Interviewer: The target is a TetR family transcriptional regulator from Actinomycetes: MQKRGEQRRRLIIDAAIDLFGRQGYRGTGLAAIAQQAGITPSAVIHHFGSKEGLLRAVLDEHDARSAERLSQYVGKGVRGLIDALLDNAEHMRRHIHLATLHATLQAEHLAADPGNEVRDRFLQRSRQLRRAMANILRTGIRTGELANCPDPEAVAAAILAFQEGALILWRLDPGDIDLRARYQTHLGRLIIDARN

The starting minibinder is: MSDDDFDPDNVKAQKDALLKAIKSLAKRAKSDDGSEEERDELVERLMRLVPRFIMFVIENNDDDEDDEVRKKLKAAVRLLPRLRRYLRRRDS

Here is the predicted structure of the unmutated complex.
Amino acid sequence: MQKRGEQRRRLIIDAAIDLFGRQGYRGTGLAAIAQQAGITPSAVIHHFGSKEGLLRAVLDEHDARSAERLSQYVGKGVRGLIDALLDNAEHMRRHIHLATLHATLQAEHLAADPGNEVRDRFLQRSRQLRRAMANILRTGIRTGELANCPDPEAVAAAILAFQEGALILWRLDPGDIDLRARYQTHLGRLIIDARN
Amino acid sequence: MSDDDFDPDNVKAQKDALLKAIKSLAKRAKSDDGSEEERDELVERLMRLVPRFIMFVIENNDDDEDDEVRKKLKAAVRLLPRLRRYLRRRDS
């Protein structure tokens, strides 16, 4: 009984990721999620309280997976940064619905007021990633791994912008875009160009 | 609006609070006093807090890091896969 309830919680999260990724957050109702998970909408409310509570659980899962992946590259300098970005590209390729949800959810909340939980979560994440990347670049200059990088903050912002744009293009044209090859080429150029 | 602006002292205080909360929750989750349901809840809370702690450390990755903070980061990183395996086994 308890294990079946806990297993259903996971099935609901998986259904939410799939449907939110295919149809967008605003375009997906709890009834559709419940139907795909094989339960009632009231059972979804029991587990998560609301559609927003379910989204929070989905985002918490995403954050945990992201932190775990990034932890593998701590202390590995600029080379580690490049490897982490390539690993993230492969992760997005293998988890297309979650990656799609990330892009669409961010777009859906761009006009939301400050204090909106989803908007603020994405803003905080963007700031954390840009700061982390800029710090890695500055350390690379201090240690001699990079000869020059006059504006590490601008390079970090450019890397993040490229990542977001590449995800959108690949999602629109997955059969025609070799995302891995383009990631490798363009990330290298962004860092090489920063040397100038 | 401005109250949530980045502030190094606020980030450090959040990091310290997260570490304290993680240690308390991990100790409680290790205890035999709780039900399986209570342990599940504690592990889910840890799955939210541990990544936040890791990201705060990564964000402030300075060569001058305290040895104690670095030790706690390593422990948190090793803990995360165990927490996920616990939750996956529960869900299977």
């Amino acid at each position: 009984m308890q294990k079946r309830g806990e297993q259903r919680r996971r099935l609901i999260i998986d259904a939410a990721i799939d449907l939110f990724g295919r149809q967008g957050y605003r375009g997906t109702g709890l009834a559709a999620i419940a139907q795909q998970a094989g339960i009632t909408p009231s059972a979804v409310i029991h587990h998560f309280g609301s559609k927003e509570g379910l989204l929070r659980a989905v985002l918490d899962e995403h954050d945990a997976r992201s932190a775990e992946r990034l932890s593998q590259y701590v202390g590995k300098g600029v080379r580690g940064l490049i490897d982490a970005l390539l690993d993230n590209a492969e992760h997005m390729r293998r988890h297309i619905h979650l990656a799609t949800l990330h892009a669409t959810l961010q777009a859906e909340h761009l006009a939301a007021d400050p204090g909106n939980e989803v908007r603020d979560r994405f803003l905080q994440r963007s700031r954390q990633l840009r700061r982390a990347m800029a710090n890695i670049l500055r350390t690379g200059i201090r240690t001699g791994e990079l000869a020059n990088c006059p504006d590490p903050e601008a390079v970090a912002a450019a890397i993040l912008a490229f990542q977001e744009g590449a995800l959108i293009l690949w999602r629109l044209d997955p059969g025609d875009i070799d995302l891995r090859a383009r990631y490798q080429t363009h990330l290298g150029r962004l860092i090489i160009d920063a040397r100038n | 609006m401005s109250d949530d602006d980045f502030d190094p002292d606020n980030v450090k205080a959040q990091k310290d609070a997260l570490l304290k909360a993680i240690k308390s929750l991990a100790k409680r989750a290790k205890s035999d006093d709780g039900s399986e349901e209570e342990r599940d809840e504690l592990v889910e809370r840890l799955m939210r807090l541990v990544p936040r702690f890791i990201m705060f450390v990564i964000e402030n990755n300075d060569d001058d890091e305290d040895d104690e903070v670095r030790k706690k980061l390593k422990a948190a990183v090793r803990l995360l896969p165990r927490l996920r395996r616990y939750l996956r086994r529960r869900d299977s």

All structures and binding effects discussed here are computed predictions, not measurements.

Binder Pro51, in helix 2, rests against target Ala64 and Ala67, while binder Arg70, in helix 3, has no steady partner. Does p.Pro51Ala with p.Arg70Val make the binder less sticky?

Designer: Yes, it is predicted to be less sticky. No reliable bound arrangement emerges, and neither change can be blamed alone.

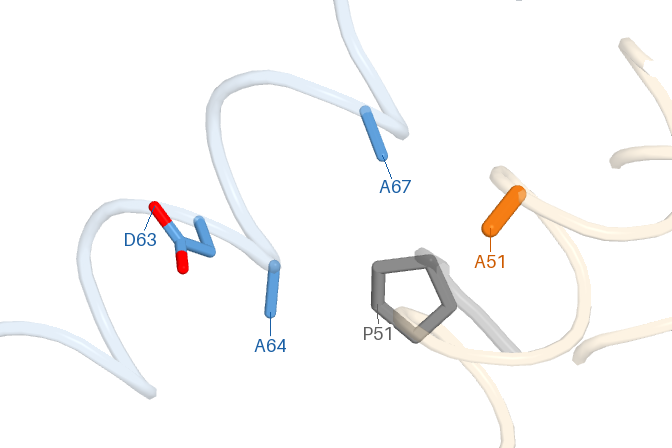
The p.Pro51Ala change, old side chain gray and new orange, with target Asp63, Ala64 and Ala67 in blue. Here and below, any dashes link polar atoms that lie close in one sampled model; the description keeps to bonds found in a majority of the models.

Interviewer: Characterise p.Val77Tyr with p.Ser92His. The helix 3 valine touches target Ser71, and the terminal serine grazes target Gln7.

Designer: Predicted binding is impaired, and the binder's placement becomes uncertain. Tyrosine may be too bulky here, though its effect is not isolated.

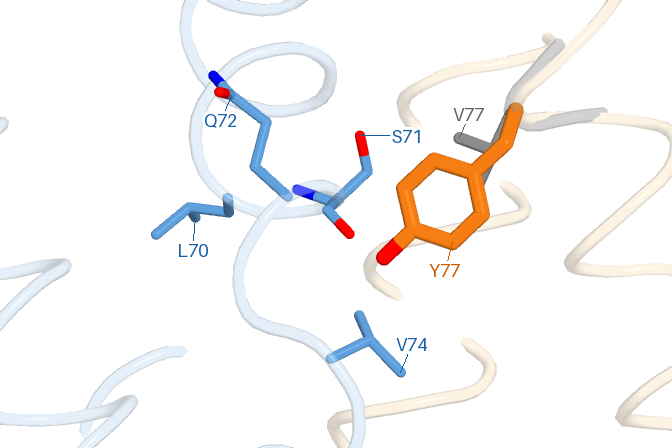
The p.Val77Tyr change with target Leu70, Ser71 and Val74.

Interviewer: Classify the effect of p.Glu59Met. This helix 2 glutamate touches target Gln128, salt-bridges to Arg131 and has a backbone hydrogen bond with Asn135.

Designer: Modelled binding is about unchanged, so the starting design stays. Methionine meets target Gln128 and Leu129 as the binder shifts, and new contacts elsewhere may offset the lost bridge.

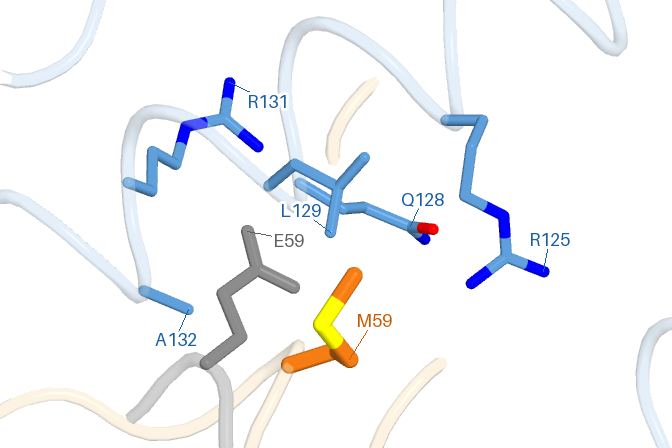
The p.Glu59Met change with target Gln128, Leu129 and Arg131.

Interviewer: Binder Arg84, in helix 3, bridges to target Glu61 and Glu68, near the like-charged Arg10 and Arg65. Is the p.Arg84Tyr variant less sticky?

Designer: Yes, in the prediction, which finds no dependable placement. The acidic pair probably favors a positive partner.

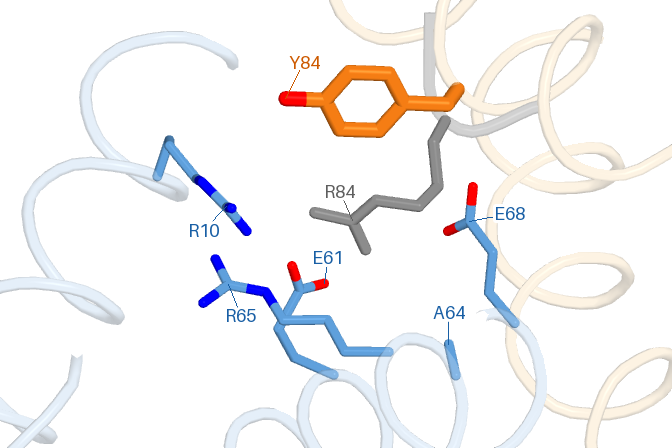
The p.Arg84Tyr change with target Glu61, Arg65 and Glu68.

Interviewer: What is the outcome of p.Pro81Lys, where a helix 3 proline just brushes target Glu68?

Designer: Predicted binding improves, and this becomes the working design. Lysine lies against target Glu68. Its charge plausibly suits that acid, and removing proline may steady the helix.

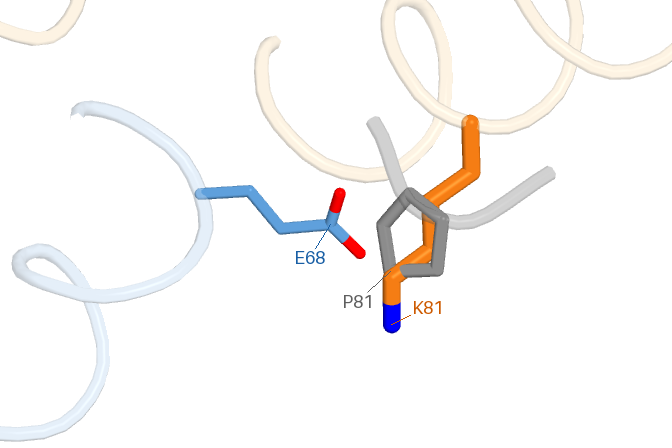
The p.Pro81Lys change with target Glu68.

Interviewer: How would you classify p.Asn60Leu with p.Arg90His? The helix 2 asparagine grazes target Asn135, and the tail arginine grazes target Glu6.

Designer: Computed binding increases, and both are kept. Leucine still grazes target Asn135, and histidine brushes Gln7. These light touches explain little, but new hydrogen bonds may help, from binder Asp3 to target Arg131 and binder Glu59 to target Gln128.

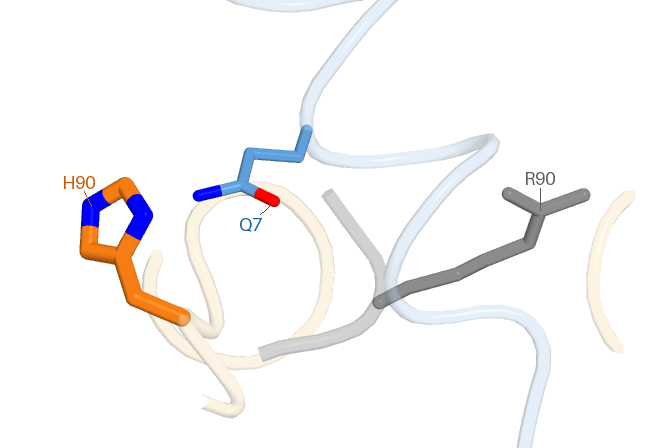
The p.Arg90His change with target Gln7.

Interviewer: In helix 3, binder Arg84 still bridges to target Glu61 and Glu68, while binder Arg88 sits near target Arg10. Does p.Arg84Val with p.Arg88Glu reduce stickiness?

Designer: Yes, the predicted loss is large, with no trustworthy placement. Glutamate might seem to suit target Arg10, but losing the salt bridges could outweigh any benefit.

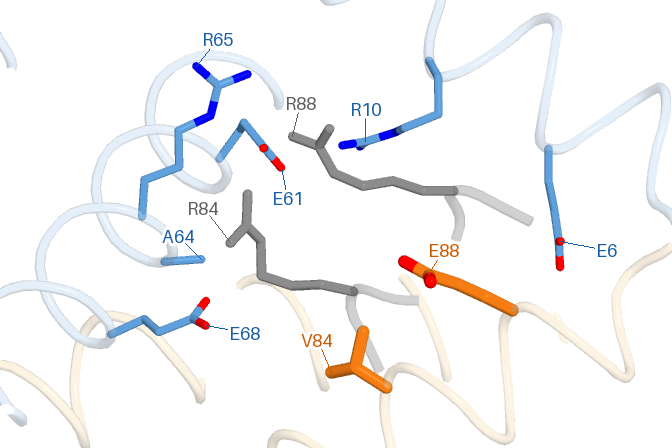
The p.Arg84Val and p.Arg88Glu changes with target Arg10, Glu61 and Glu68.

Interviewer: Characterise p.Glu36Leu in helix 2 with p.Arg89Tyr in the tail. Neither old residue has a steady target contact.

Designer: Expected binding is essentially unchanged, and neither is kept. Leucine finds no partner and tyrosine only skims target Gln7 and Arg10, probably too lightly to matter.

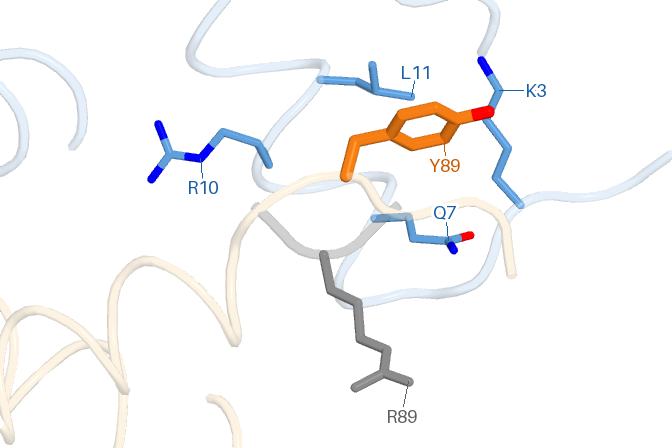
The p.Arg89Tyr change with target Gln7 and Arg10.

Interviewer: Classify p.Leu80Gly with p.Arg84His. The helix 3 leucine leans on target Glu68, and the arginine pairs with target Glu61 and Glu68.

Designer: Predicted binding decreases. Neither new residue holds a contact. Glycine has no side chain to pack and can loosen helices, while histidine is shorter than arginine and mostly neutral, so either could contribute.

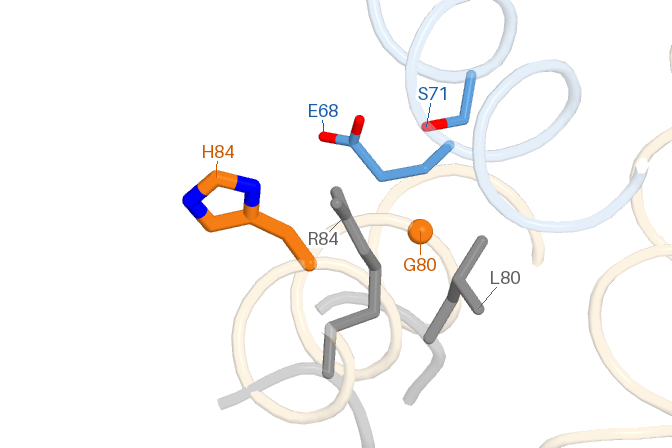
The p.Leu80Gly and p.Arg84His changes with target Glu68 and Ser71.

Interviewer: Binder Arg88 lies near target Arg10, and binder Arg89 has no steady partner. Is the variant with p.Arg88Lys and p.Arg89Gln less sticky?

Designer: No, it is modelled as about equally sticky, so the working design stays. Lysine brushes target Arg10 and glutamine remains unengaged. Keeping the charge at position 88 probably alters little.

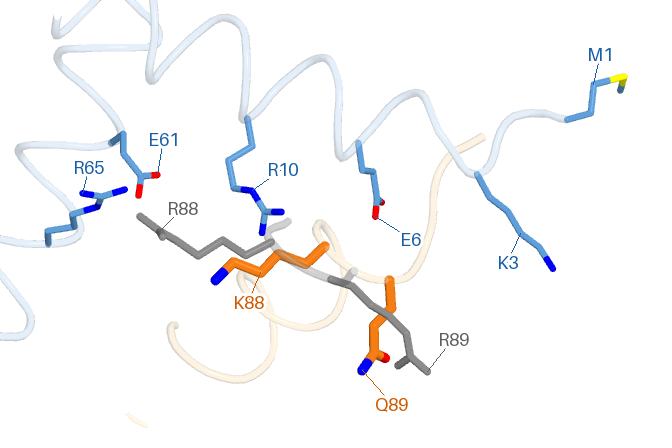
The p.Arg88Lys and p.Arg89Gln changes with target Glu6, Arg10 and Arg65.

Interviewer: Binder Glu44, in helix 2, forms a salt bridge with target Arg9. What is the outcome of p.Glu44Arg?

Designer: Computed binding improves, and the change is carried forward. Arginine bridges to target Glu6 while still touching Arg9 despite their like charges. Binder Leu87 also gains a backbone hydrogen bond with target Arg10. Together these apparently outweigh the old pairing.

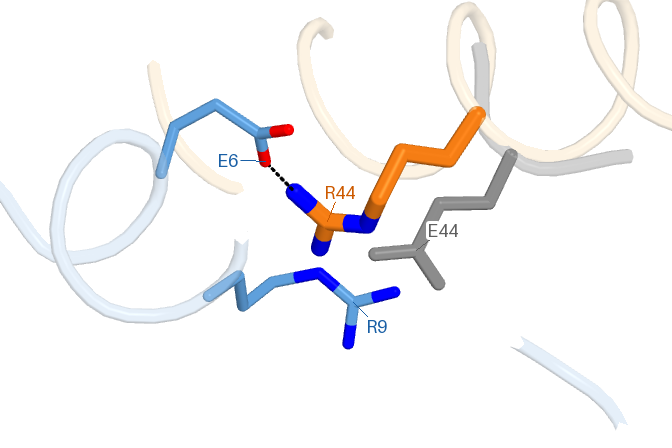
The p.Glu44Arg change with target Glu6 and Arg9.

Interviewer: Classify p.Glu59Ile with p.Arg70Leu. The glutamate hydrogen-bonds to target Gln128 and bridges to Arg131, while the arginine grazes target Gly75.

Designer: Predicted binding decreases sharply. Isoleucine keeps the packing and the backbone bond with target Asn135, and leucine brushes target Val74. Losing glutamate's polar interactions is a likely cause, though the changes come together.

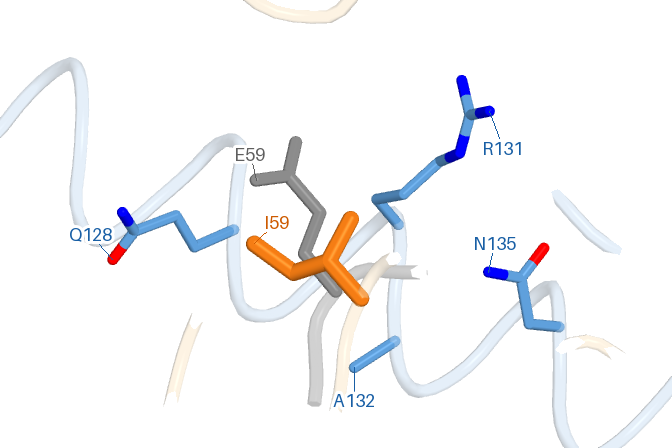
The p.Glu59Ile change with target Gln128, Arg131 and Asn135.

Interviewer: Binder His90 hydrogen-bonds to target Arg4 and has a backbone bond with Gln7. Does p.His90Phe cost stickiness?

Designer: No, the prediction is about level, and histidine stays. Phenylalanine rests against both target residues and keeps the backbone bond, so packing may compensate for lost hydrogen bonding.

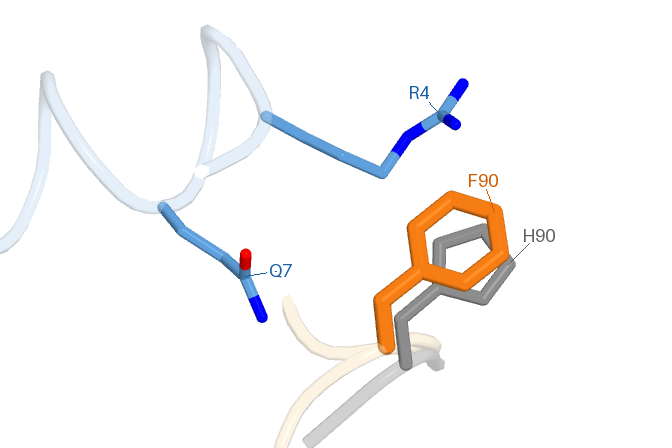
The p.His90Phe change with target Arg4 and Gln7.

Interviewer: Characterise p.Pro51Ala with p.Asp63Thr. The proline touches target Ala64, and the aspartate, in a binder loop, now has no steady partner.

Designer: Modelled binding improves, and both join the working design. Alanine still touches target Ala64, threonine reaches target Val74, and binder Arg48 gains a salt bridge with target Asp60. Threonine's methyl group may suit the nonpolar valine. Alanine also appears in an earlier, poorer variant, so its own contribution is unclear.

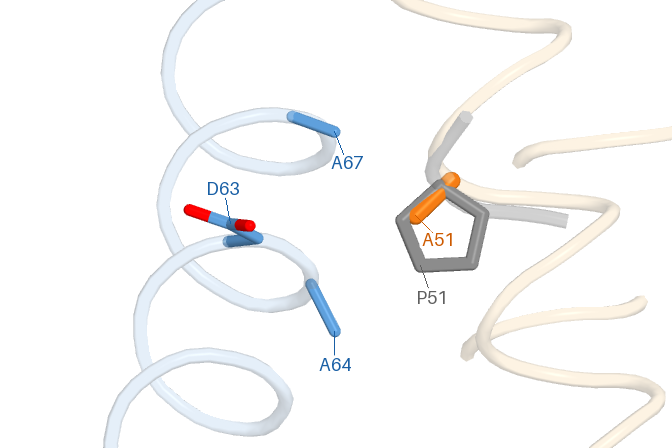
The p.Pro51Ala change with target Asp63, Ala64 and Ala67.

Interviewer: Classify p.Glu59Met on this working design, where the glutamate touches target Gln128 and bridges to Arg131.

Designer: Expected binding decreases greatly. Methionine retains the contact with target Gln128 and the backbone bond with Asn135, but loses Arg131. Earlier, the same change comes with a shift of the binder. Here nothing appears to compensate for the missing bridge.

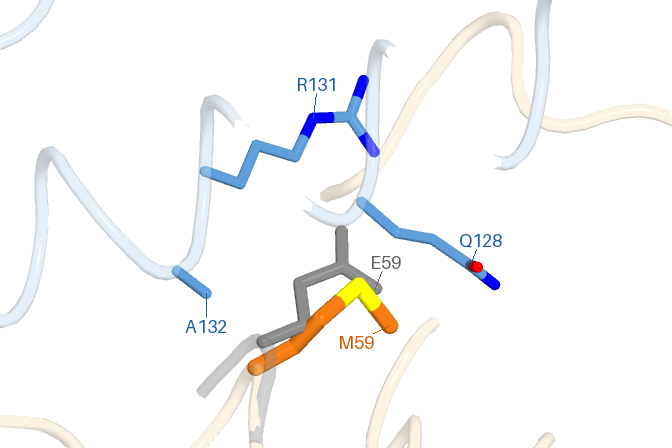
The p.Glu59Met change with target Gln128, Arg131 and Ala132.

Interviewer: Binder Asp66 sits in a loop without steady target contact. Is the p.Asp66Ala variant less sticky?

Designer: Yes, far less, by prediction. Alanine has no partner either, so direct contacts do not explain it. Some contacts form elsewhere, but binder Thr63, Glu65 and Leu87 lose links to target Val74, Arg142 and Arg10, respectively. Aspartate may help shape the loop.

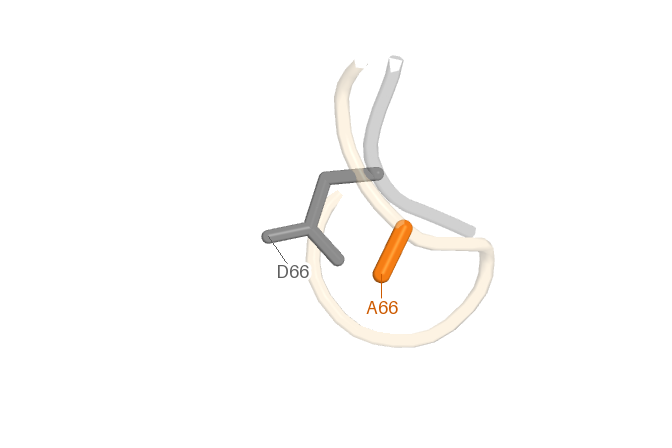
The p.Asp66Ala change, with no target residue close enough to draw.

Interviewer: Which design comes out best overall?

Designer: The one carrying p.Glu44Arg, p.Pro51Ala, p.Asn60Leu, p.Asp63Thr, p.Pro81Lys and p.Arg90His. It is predicted to bind far better than the start, with a confidently modelled interface.

Its sequence is: MSDDDFDPDNVKAQKDALLKAIKSLAKRAKSDDGSEEERDELVRRLMRLVARFIMFVIELNDTDEDDEVRKKLKAAVRLLKRLRRYLRRHDS

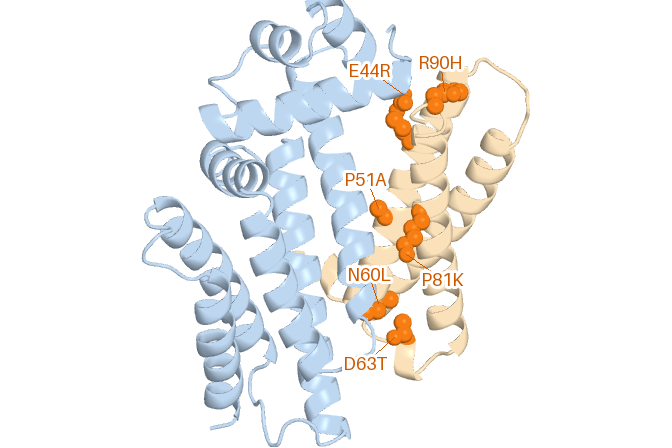
The final complex, target pale blue and binder pale orange, with side chains that differ from the start as orange spheres.

Interviewer: What does this target want from a binder?

Designer: The predictions favor a nonpolar centre surrounded by matched charges. Binder Ala51, Ile54, Met55, Ile58, Leu73 and Leu80 cover target Ala64, Ala67, Leu70 and Val74, with binder Thr63 alongside.

Around that centre, they favor long, positive side chains at binder position 44 for target Glu6, at 48 for target Asp60, and at 81 and 84 for target Glu68. Binder position 59 favors glutamate, facing target Arg131. Positions 88 to 90 tolerate some variety.

They argue against replacing binder Arg84 with neutral residues, making Glu59 nonpolar in the refined interface, or assuming that a loop residue such as Asp66 is expendable because it has no target partner.